# Shaping a Minibinder Against Cu-Zn Superoxide Dismutase

The target is an alphaproteobacterial Cu-Zn superoxide dismutase, an enzyme that converts superoxide to oxygen and hydrogen peroxide.

Target sequence: MKRLLLGATILAGMLMPQAHAAQGDTAEATLEGEGITGTVTMTETPSGIVHVVVDAKGVPAGVHGIHVHETGKCDAAGGFESAGGHLAGGLQHGLHVENAPHPGDLPNVHVQEDGVLQAEFFTRGFTLGTEGDQRLKDDDGSAIVLHAGPDDYQSQPSGDSGDRIACGVINE

Starting binder, 80 residues: RDDVTVTREEDGDDITVTFQYPDRDDVVLTYNKDEHTLTYERTDPSDYLVGVNRDRDGNIMTIVDEDGEVYTVDRDEITR

Predicted complex (target, then binder):
């Protein structure tokens, strides 16, 4: 004998907590330069996309290249050369070049006259966890570097983007 | 690239920008004006690279697609 149970318990407790992205790896950096301050936060989704959020102030108006560099060291006295080159993965620089882009390449950012930089990126170029070919948290670490001018997406090795004007070491 | 169609839709607090390519999957960005959140989706796994710049009020100002093309977003218009 089958009984139809209308004991549909009120699932008032079916309010699911926000469970999205609960296990994603994260990273952050404090972006600093002359007159420039900001933060960079990164979150890796379960699908392997890294969401990068940049929020900075005091940035000169215009278009600026921004890249992940291969060494987690930011020395302003040396013009941030301590961060090394781009995170390159054995590839060429730029969106318009074959055998490219660098894992650390990101699109240009655009800053208005108020000096506020708010930008976001979605990339598969690198990972924050222990898997993948281009891990930001490897032995040498990594840094995010903001450049004085635009990345032309093809000049080697850095898109002719000019001086490094801000840098942040990427941490856990 | 002249063959990309870019469309913008607004539904309540969500603004959706769709990049339609003849030879690859669409890219869809959804920006929620109230929460200032951005979500990103592509229907086929491939290399992703997309950039979004906001003005100081948090509104999307420009989008840079995976080919480096810059699209300006101004209320009802998207232009190259």
């Amino acid at each position: 004998m089958k009984r139809l149970l209308l004991g549909a318990t009120i699932l008032a407790g079916m309010l699911m907590p926000q469970a999205h992205a609960a296990q994603g790896d994260t990273a952050e950096a404090t972006l600093e330069g002359e007159g420039i301050t900001g933060t960079v936060t990164m979150t890796e989704t379960p699908s392997g996309i890294v969401h990068v959020v940049v929020d900075a102030k005091g940035v000169p108006a215009g278009v600026h290249g921004i890249h992940v560099h291969e060494t987690g060291k930011c020395d302003a006295a040396g013009g941030f050369e301590s961060a090394g080159g781009h995170l390159a993965g054995g590839l060429q620089h730029g969106l318009h070049v074959e055998n490219a882009p660098h894992p650390g390449d990101l699109p240009n950012v655009h800053v208005q006259e108020d000096g506020v930089l708010q930008a976001e990126f979605f990339t598969r170029g690198f990972t924050l966890g222990t898997e993948g070919d281009q891990r930001l948290k490897d032995d040498d670490g990594s840094a995010i570097v903001l450049h004085a001018g635009p990345d032309d997406y093809q000049s080697q090795p850095s898109g002719d983007s000019g001086d490094r004007i801000a840098c942040g070491v990427i941490n856990e | 690239r002249d063959d990309v169609t870019v469309t913008r839709e607004e539904d309540g607090d969500d603004i959706t920008v769709t990049f339609q390519y003849p030879d690859r999957d669409d890219v869809v960005l959804t920006y929620n004006k109230d929460e200032h959140t951005l979500t990103y989706e592509r229907t086929d796994p491939s290399d992703y690279l997309v950039g979004v710049n906001r003005d100081r009020d948090g509104n999307i100002m420009t989008i840079v697609d995976e080919d480096g093309e810059v699209y300006t977003v101004d209320r009802d218009e998207i232009t190259r």

The site centres on target strand Q118 to T123, which carries acidic E120 and aromatic F122, with target P107, H110 and Q112 nearby. Binder V50, V52 and R54 pair with this strand through backbone hydrogen bonds.

All structures and binding outcomes here are computed predictions, not experimental measurements. Each mutant is built on the current lead, the best binder so far, and only improvements carry forward.

## 1. R56->F/D65->E

For R56->F/D65->E, predicted binding is greatly weakened relative to the starting lead. Binder R56 originally forms a salt bridge with target D114, while binder D65 grazes target L95. Phenylalanine cannot keep that charge pair, but the mutant has no reliable pose to show which substitution matters.

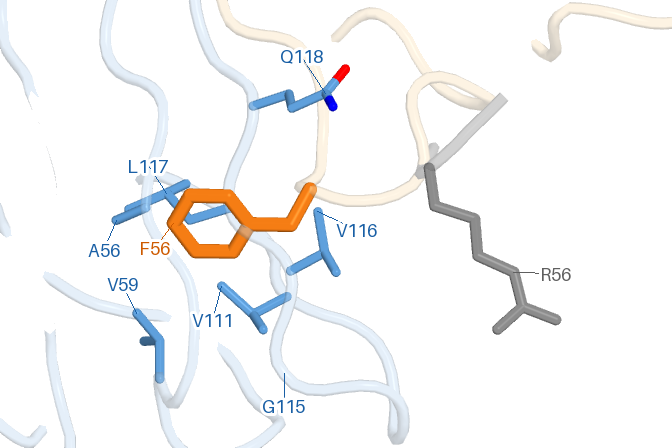
R56->F overlaid on the earlier pose near target V116 and Q118, with the old side chain gray, the new orange and target residues blue. Here and below, any dashes link polar atoms that lie close in one sampled model; the text counts only contacts that most of the models share.

## 2. Y48->S/G51->F

Once Y48->S/G51->F is introduced, the predicted interaction weakens sharply. In the lead, binder Y48 skims target F122 to R124, and binder G51 lies by target P107 and F121. A ring may not fit in glycine's place, though the mutant cannot be placed with confidence.

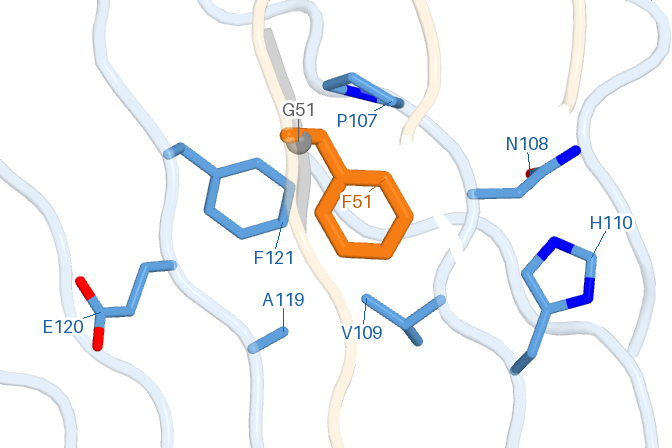
G51->F near target P107, E120 and F121.

## 3. R54->V/V64->T

With R54->V/V64->T, the modelled complex is weaker. Valine cannot reproduce binder R54's salt bridge to target E120, and threonine adds polarity where binder V64 meets target P107. Either could be costly; the new geometry is uncertain.

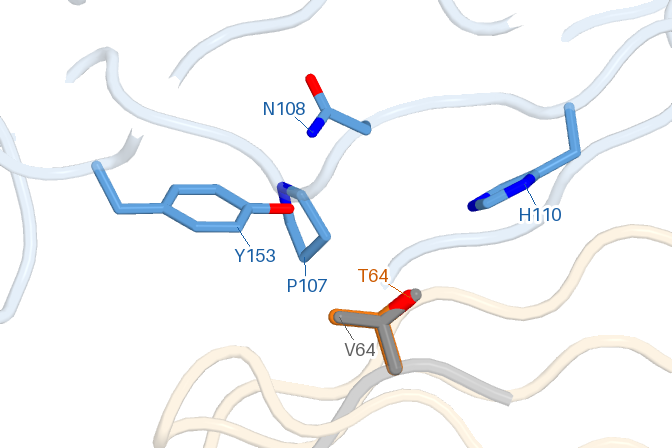
V64->T near target P107 and H110.

## 4. R54->W/E66->P

Under R54->W/E66->P, the interface is expected to become much weaker. The charge facing target E120 is again removed, while proline constrains a binder loop beside target L95. No dependable pose emerges to distinguish these effects.

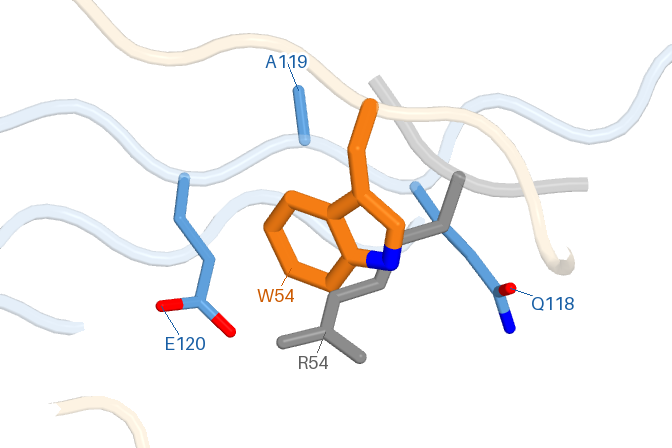
R54->W near target Q118 and E120.

## 5. H36->R/Y48->F

For H36->R/Y48->F, predicted binding improves, giving a new lead. Binder position 36 makes no lasting contact before or after. Where tyrosine only skimmed the surface, binder F48 rests against target F122 and R124 and forms a backbone hydrogen bond with the latter. Losing the hydroxyl may help the loop settle, although neither substitution is tested alone.

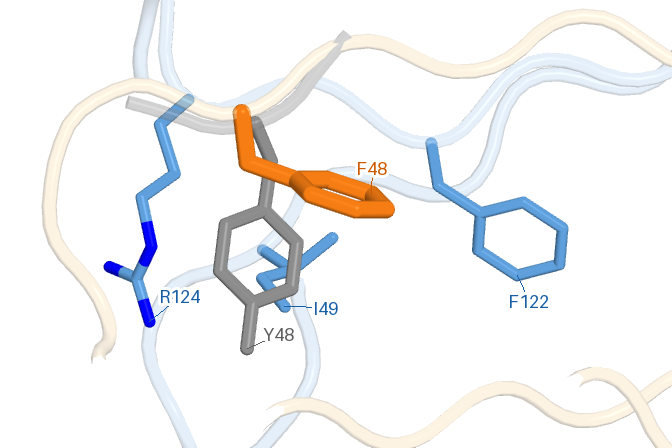
Y48->F near target F122 and R124.

## 6. R56->K

Once R56->K is introduced, the predicted interaction persists essentially unaltered. Lysine still touches target D114 and V116 but loses the salt bridge, while binder N53 gains a hydrogen bond to target H110. The bridge seems dispensable or compensated. The lead keeps R56.

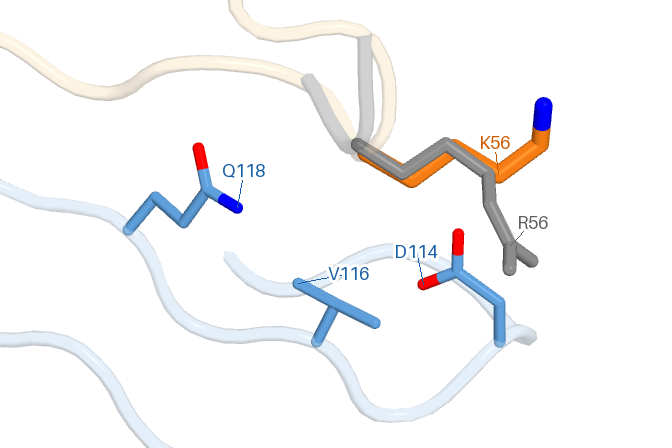
R56->K near target D114 and V116.

## 7. L38->N/F48->E

When L38->N/F48->E is introduced, the modelled complex is weaker. Binder position 38 loses its packing against target E120 and F122, and position 48 releases target R124 and only brushes F122. Polar side chains probably suit this aromatic patch poorly.

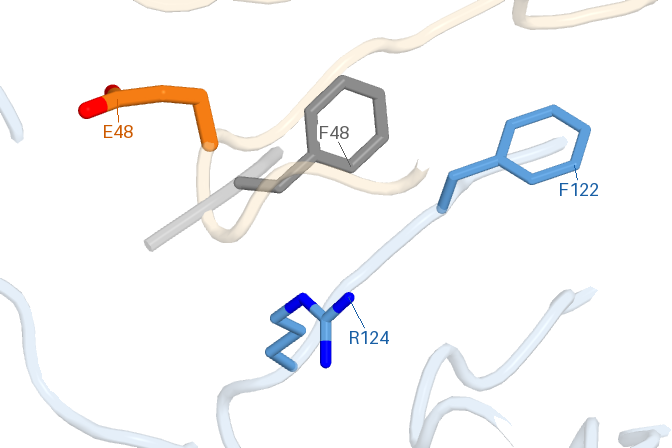
F48->E near target F122 and R124.

## 8. N53->S

Under N53->S, the interface is predicted to strengthen, and serine joins the lead. It gives up contact with target V109 but keeps the hydrogen bond to target H110's backbone. Binder V50, R54 and R56 gain packing against target F122, Q118 and D114, respectively, suggesting that a smaller residue lets the strand sit closer.

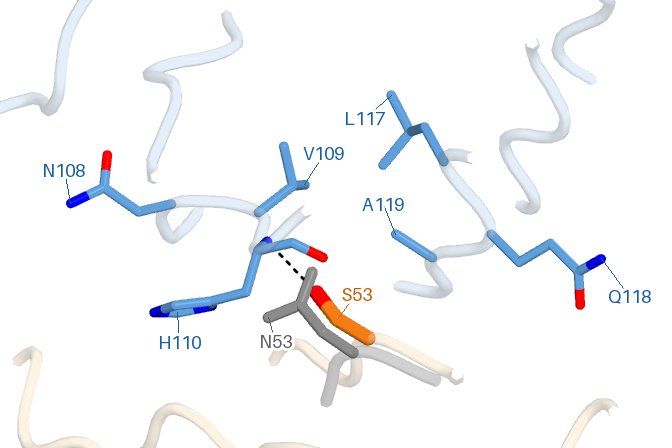
N53->S near target V109 and H110.

## 9. S53->H/R56->H

For S53->H/R56->H, predicted binding falls far below the current lead's. Histidine adds bulk beside target H110 and, being mostly neutral, is a poor replacement for arginine opposite target D114. Without a trustworthy pose, both explanations remain tentative.

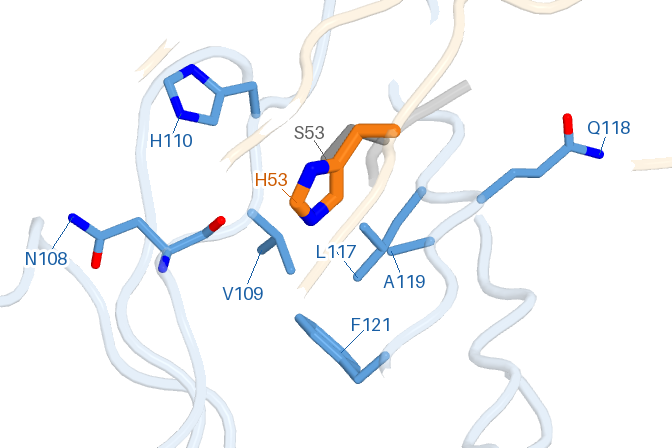
S53->H near target H110, A119 and F121.

## 10. S53->H/E66->V

Once S53->H/E66->V is introduced, the modelled interaction weakens. Binder H53 contacts target H110 and A119 but lacks serine's hydrogen bond, and binder F48 loses its hold on target F122 and R124. Binder position 66 still only grazes target L95, so bulk at 53 is the likelier cause.

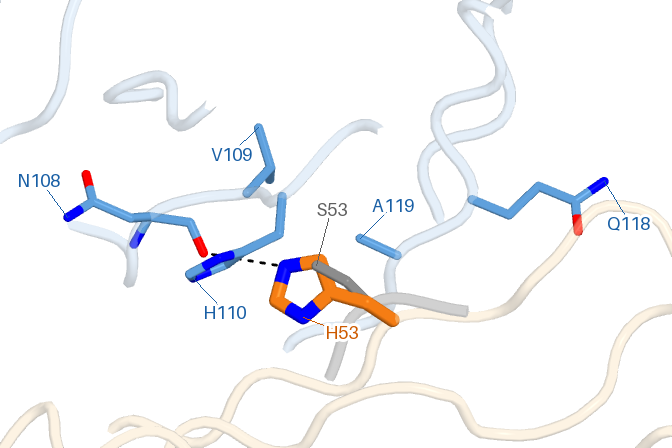
S53->H near target H110 and A119.

## 11. L38->V/G51->F

With L38->V/G51->F, the predicted complex is far weaker. Valine shortens a side chain that reaches target F122, and phenylalanine again replaces the binder's strand glycine. The pose is uncertain, but a second large loss involving G51->F is consistent with crowding.

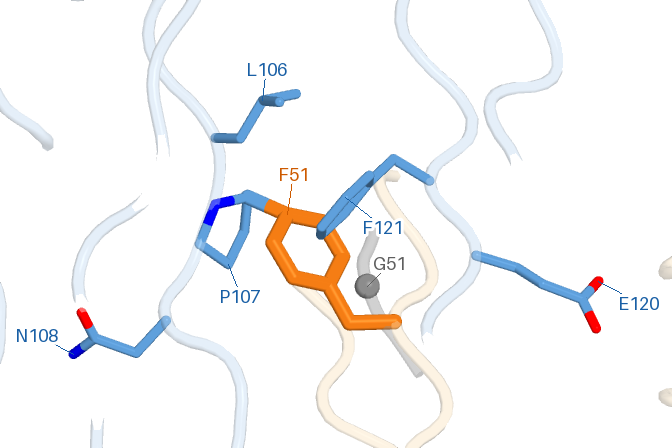
G51->F near target P107 and F121.

## 12. T37->E/D55->L

Under T37->E/D55->L, the interface is expected to strengthen, and both substitutions carry forward. Binder L55 packs against target Q112, which aspartate hardly reached, while binder E37 newly brushes target F122.

The pose also shifts. Binder Y31 now hydrogen-bonds to target E120 and lies against F122, a ring that binder Y40 and F48 leave. The gain may reflect this rearrangement as much as either side chain.

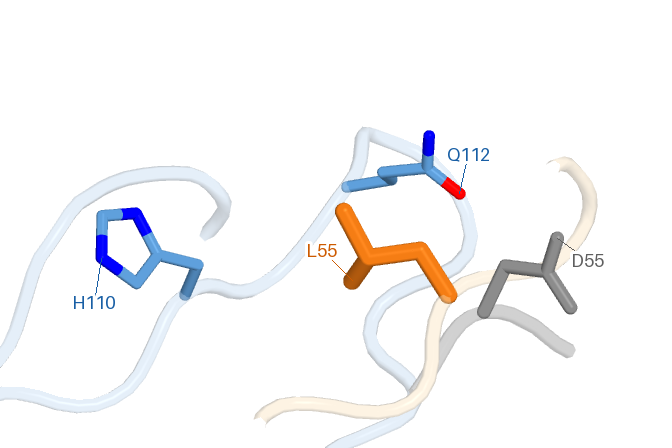
D55->L near target H110 and Q112.

## 13. T62->A

For T62->A, predicted binding is about unchanged, and the current lead stands. Both side chains contact target P107, suggesting that threonine's hydroxyl contributes little here.

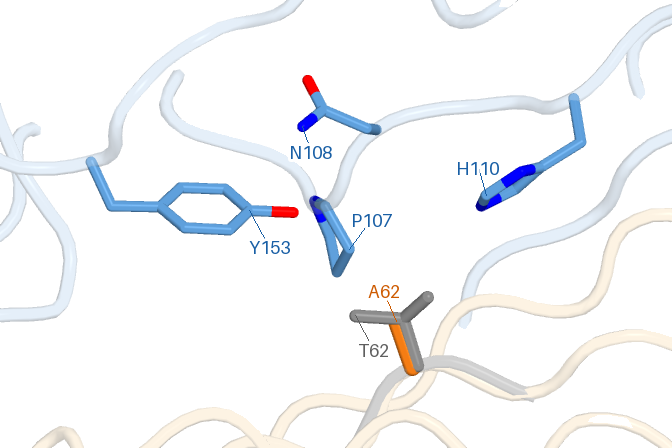
T62->A near target P107 and H110.

## 14. L49->F/D57->N

Once L49->F/D57->N is introduced, the computed interaction weakens greatly. Binder F49 adds target L95 and L106 to leucine's contacts with P107 and T123, but binder N57 loses aspartate's hydrogen bond to target Q112. The pose shifts, detaching binder Y31 from target E120 and F122. Extra local packing apparently cannot repay these losses.

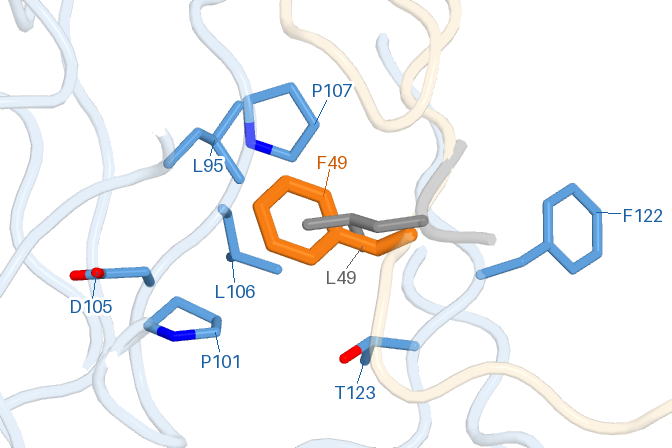
L49->F near target L95, L106, P107 and T123.

## 15. G51->S/R56->K

When G51->S/R56->K is introduced, the modelled complex is weaker. Serine gains packing against target P107 and F121 and a hydrogen bond to target N108's backbone, while binder position 56 keeps its backbone bond to target Q112. These contacts do not explain the loss. Lysine's earlier neutrality points tentatively to a need for glycine.

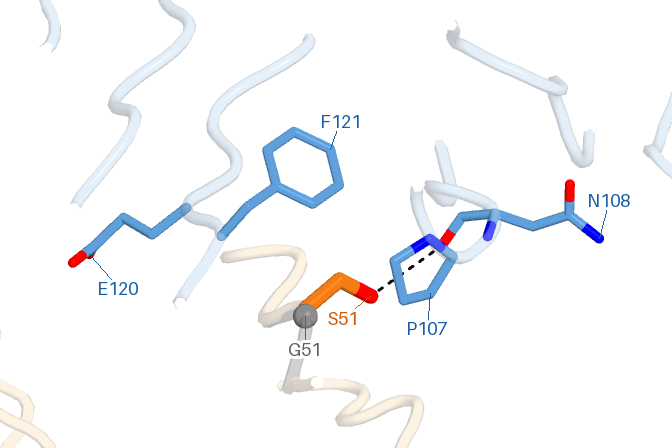
G51->S near target P107, N108 and F121.

## 16. L55->P

Under L55->P, the predicted interface becomes neither clearly stronger nor weaker, so leucine stays. Proline preserves the contact with target Q112, although binder V52 loses packing against target E120. Either nonpolar residue appears adequate.

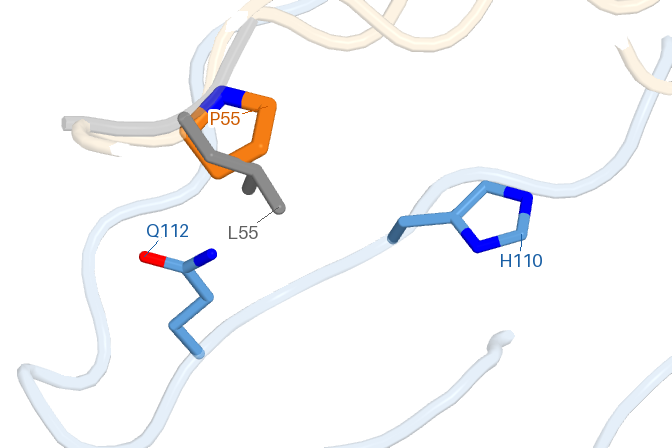
L55->P near target H110 and Q112.

## 17. Y31->H/L38->I

For Y31->H/L38->I, predicted binding is weakened relative to the current lead. Both positions still touch target F122, and histidine keeps the hydrogen bond to target E120 but no longer packs against it. The smaller ring or isoleucine's different branching may loosen the fit.

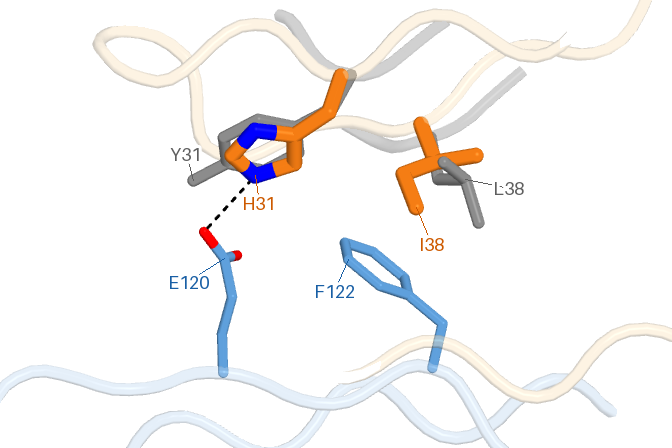
Y31->H/L38->I near target E120 and F122.

## 18. R42->N/D47->E

Once R42->N/D47->E is introduced, the predicted interaction strengthens, and both substitutions are kept. Neither new residue holds a steady target contact, and binder D47's faint touch on target R124 disappears. Binder P45 now meets target I49, so the benefit may come indirectly from a reshaped loop.

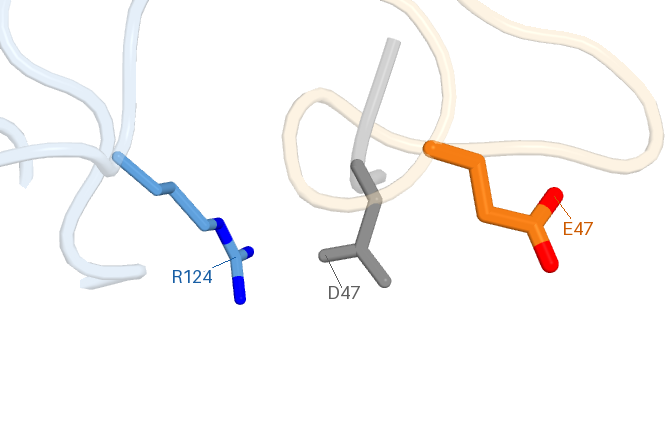
D47->E near target R124.

## What the target wants from a binder

Mutant 18 is the best design overall, with predicted binding far better than the start. It carries H36->R/T37->E/R42->N/D47->E/Y48->F/N53->S/D55->L.

Final sequence: RDDVTVTREEDGDDITVTFQYPDRDDVVLTYNKDERELTYENTDPSEFLVGVSRLRDGNIMTIVDEDGEVYTVDRDEITR

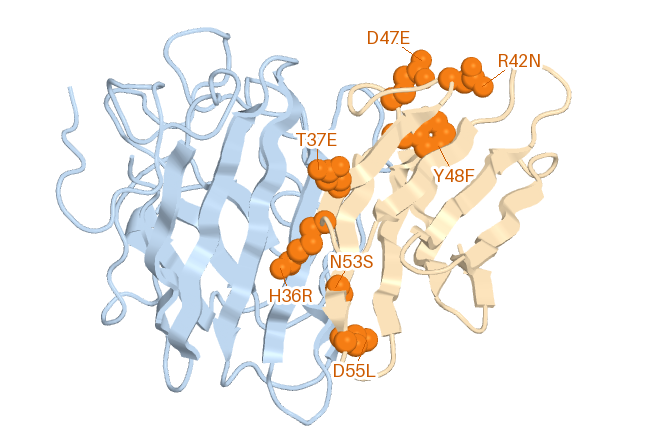
The final complex, with the target pale blue, the binder pale orange and substituted side chains as orange spheres.

The predictions favor a binder strand whose V50, V52 and R54 backbones pair with target F122, E120 and Q118. Between them, small residues do best: glycine at 51 and serine at 53, the latter bonded to target H110's backbone.

Around this strand, the favored design covers target F122 with binder Y31 and L38, and meets target E120 with positive R36 and R54 and a hydrogen bond from Y31. Binder L49 supplies aliphatic packing against target L95 and P107, while a nonpolar residue at 55 and aspartate at 57 engage target Q112.

The predictions disfavor bulk at binder positions 51 and 53, polar replacements at 38 and 48, loss of R54, and changes that displace Y31. Most of these warnings come from paired substitutions, so each is less certain than the predicted benefit of serine at 53, which is tested alone.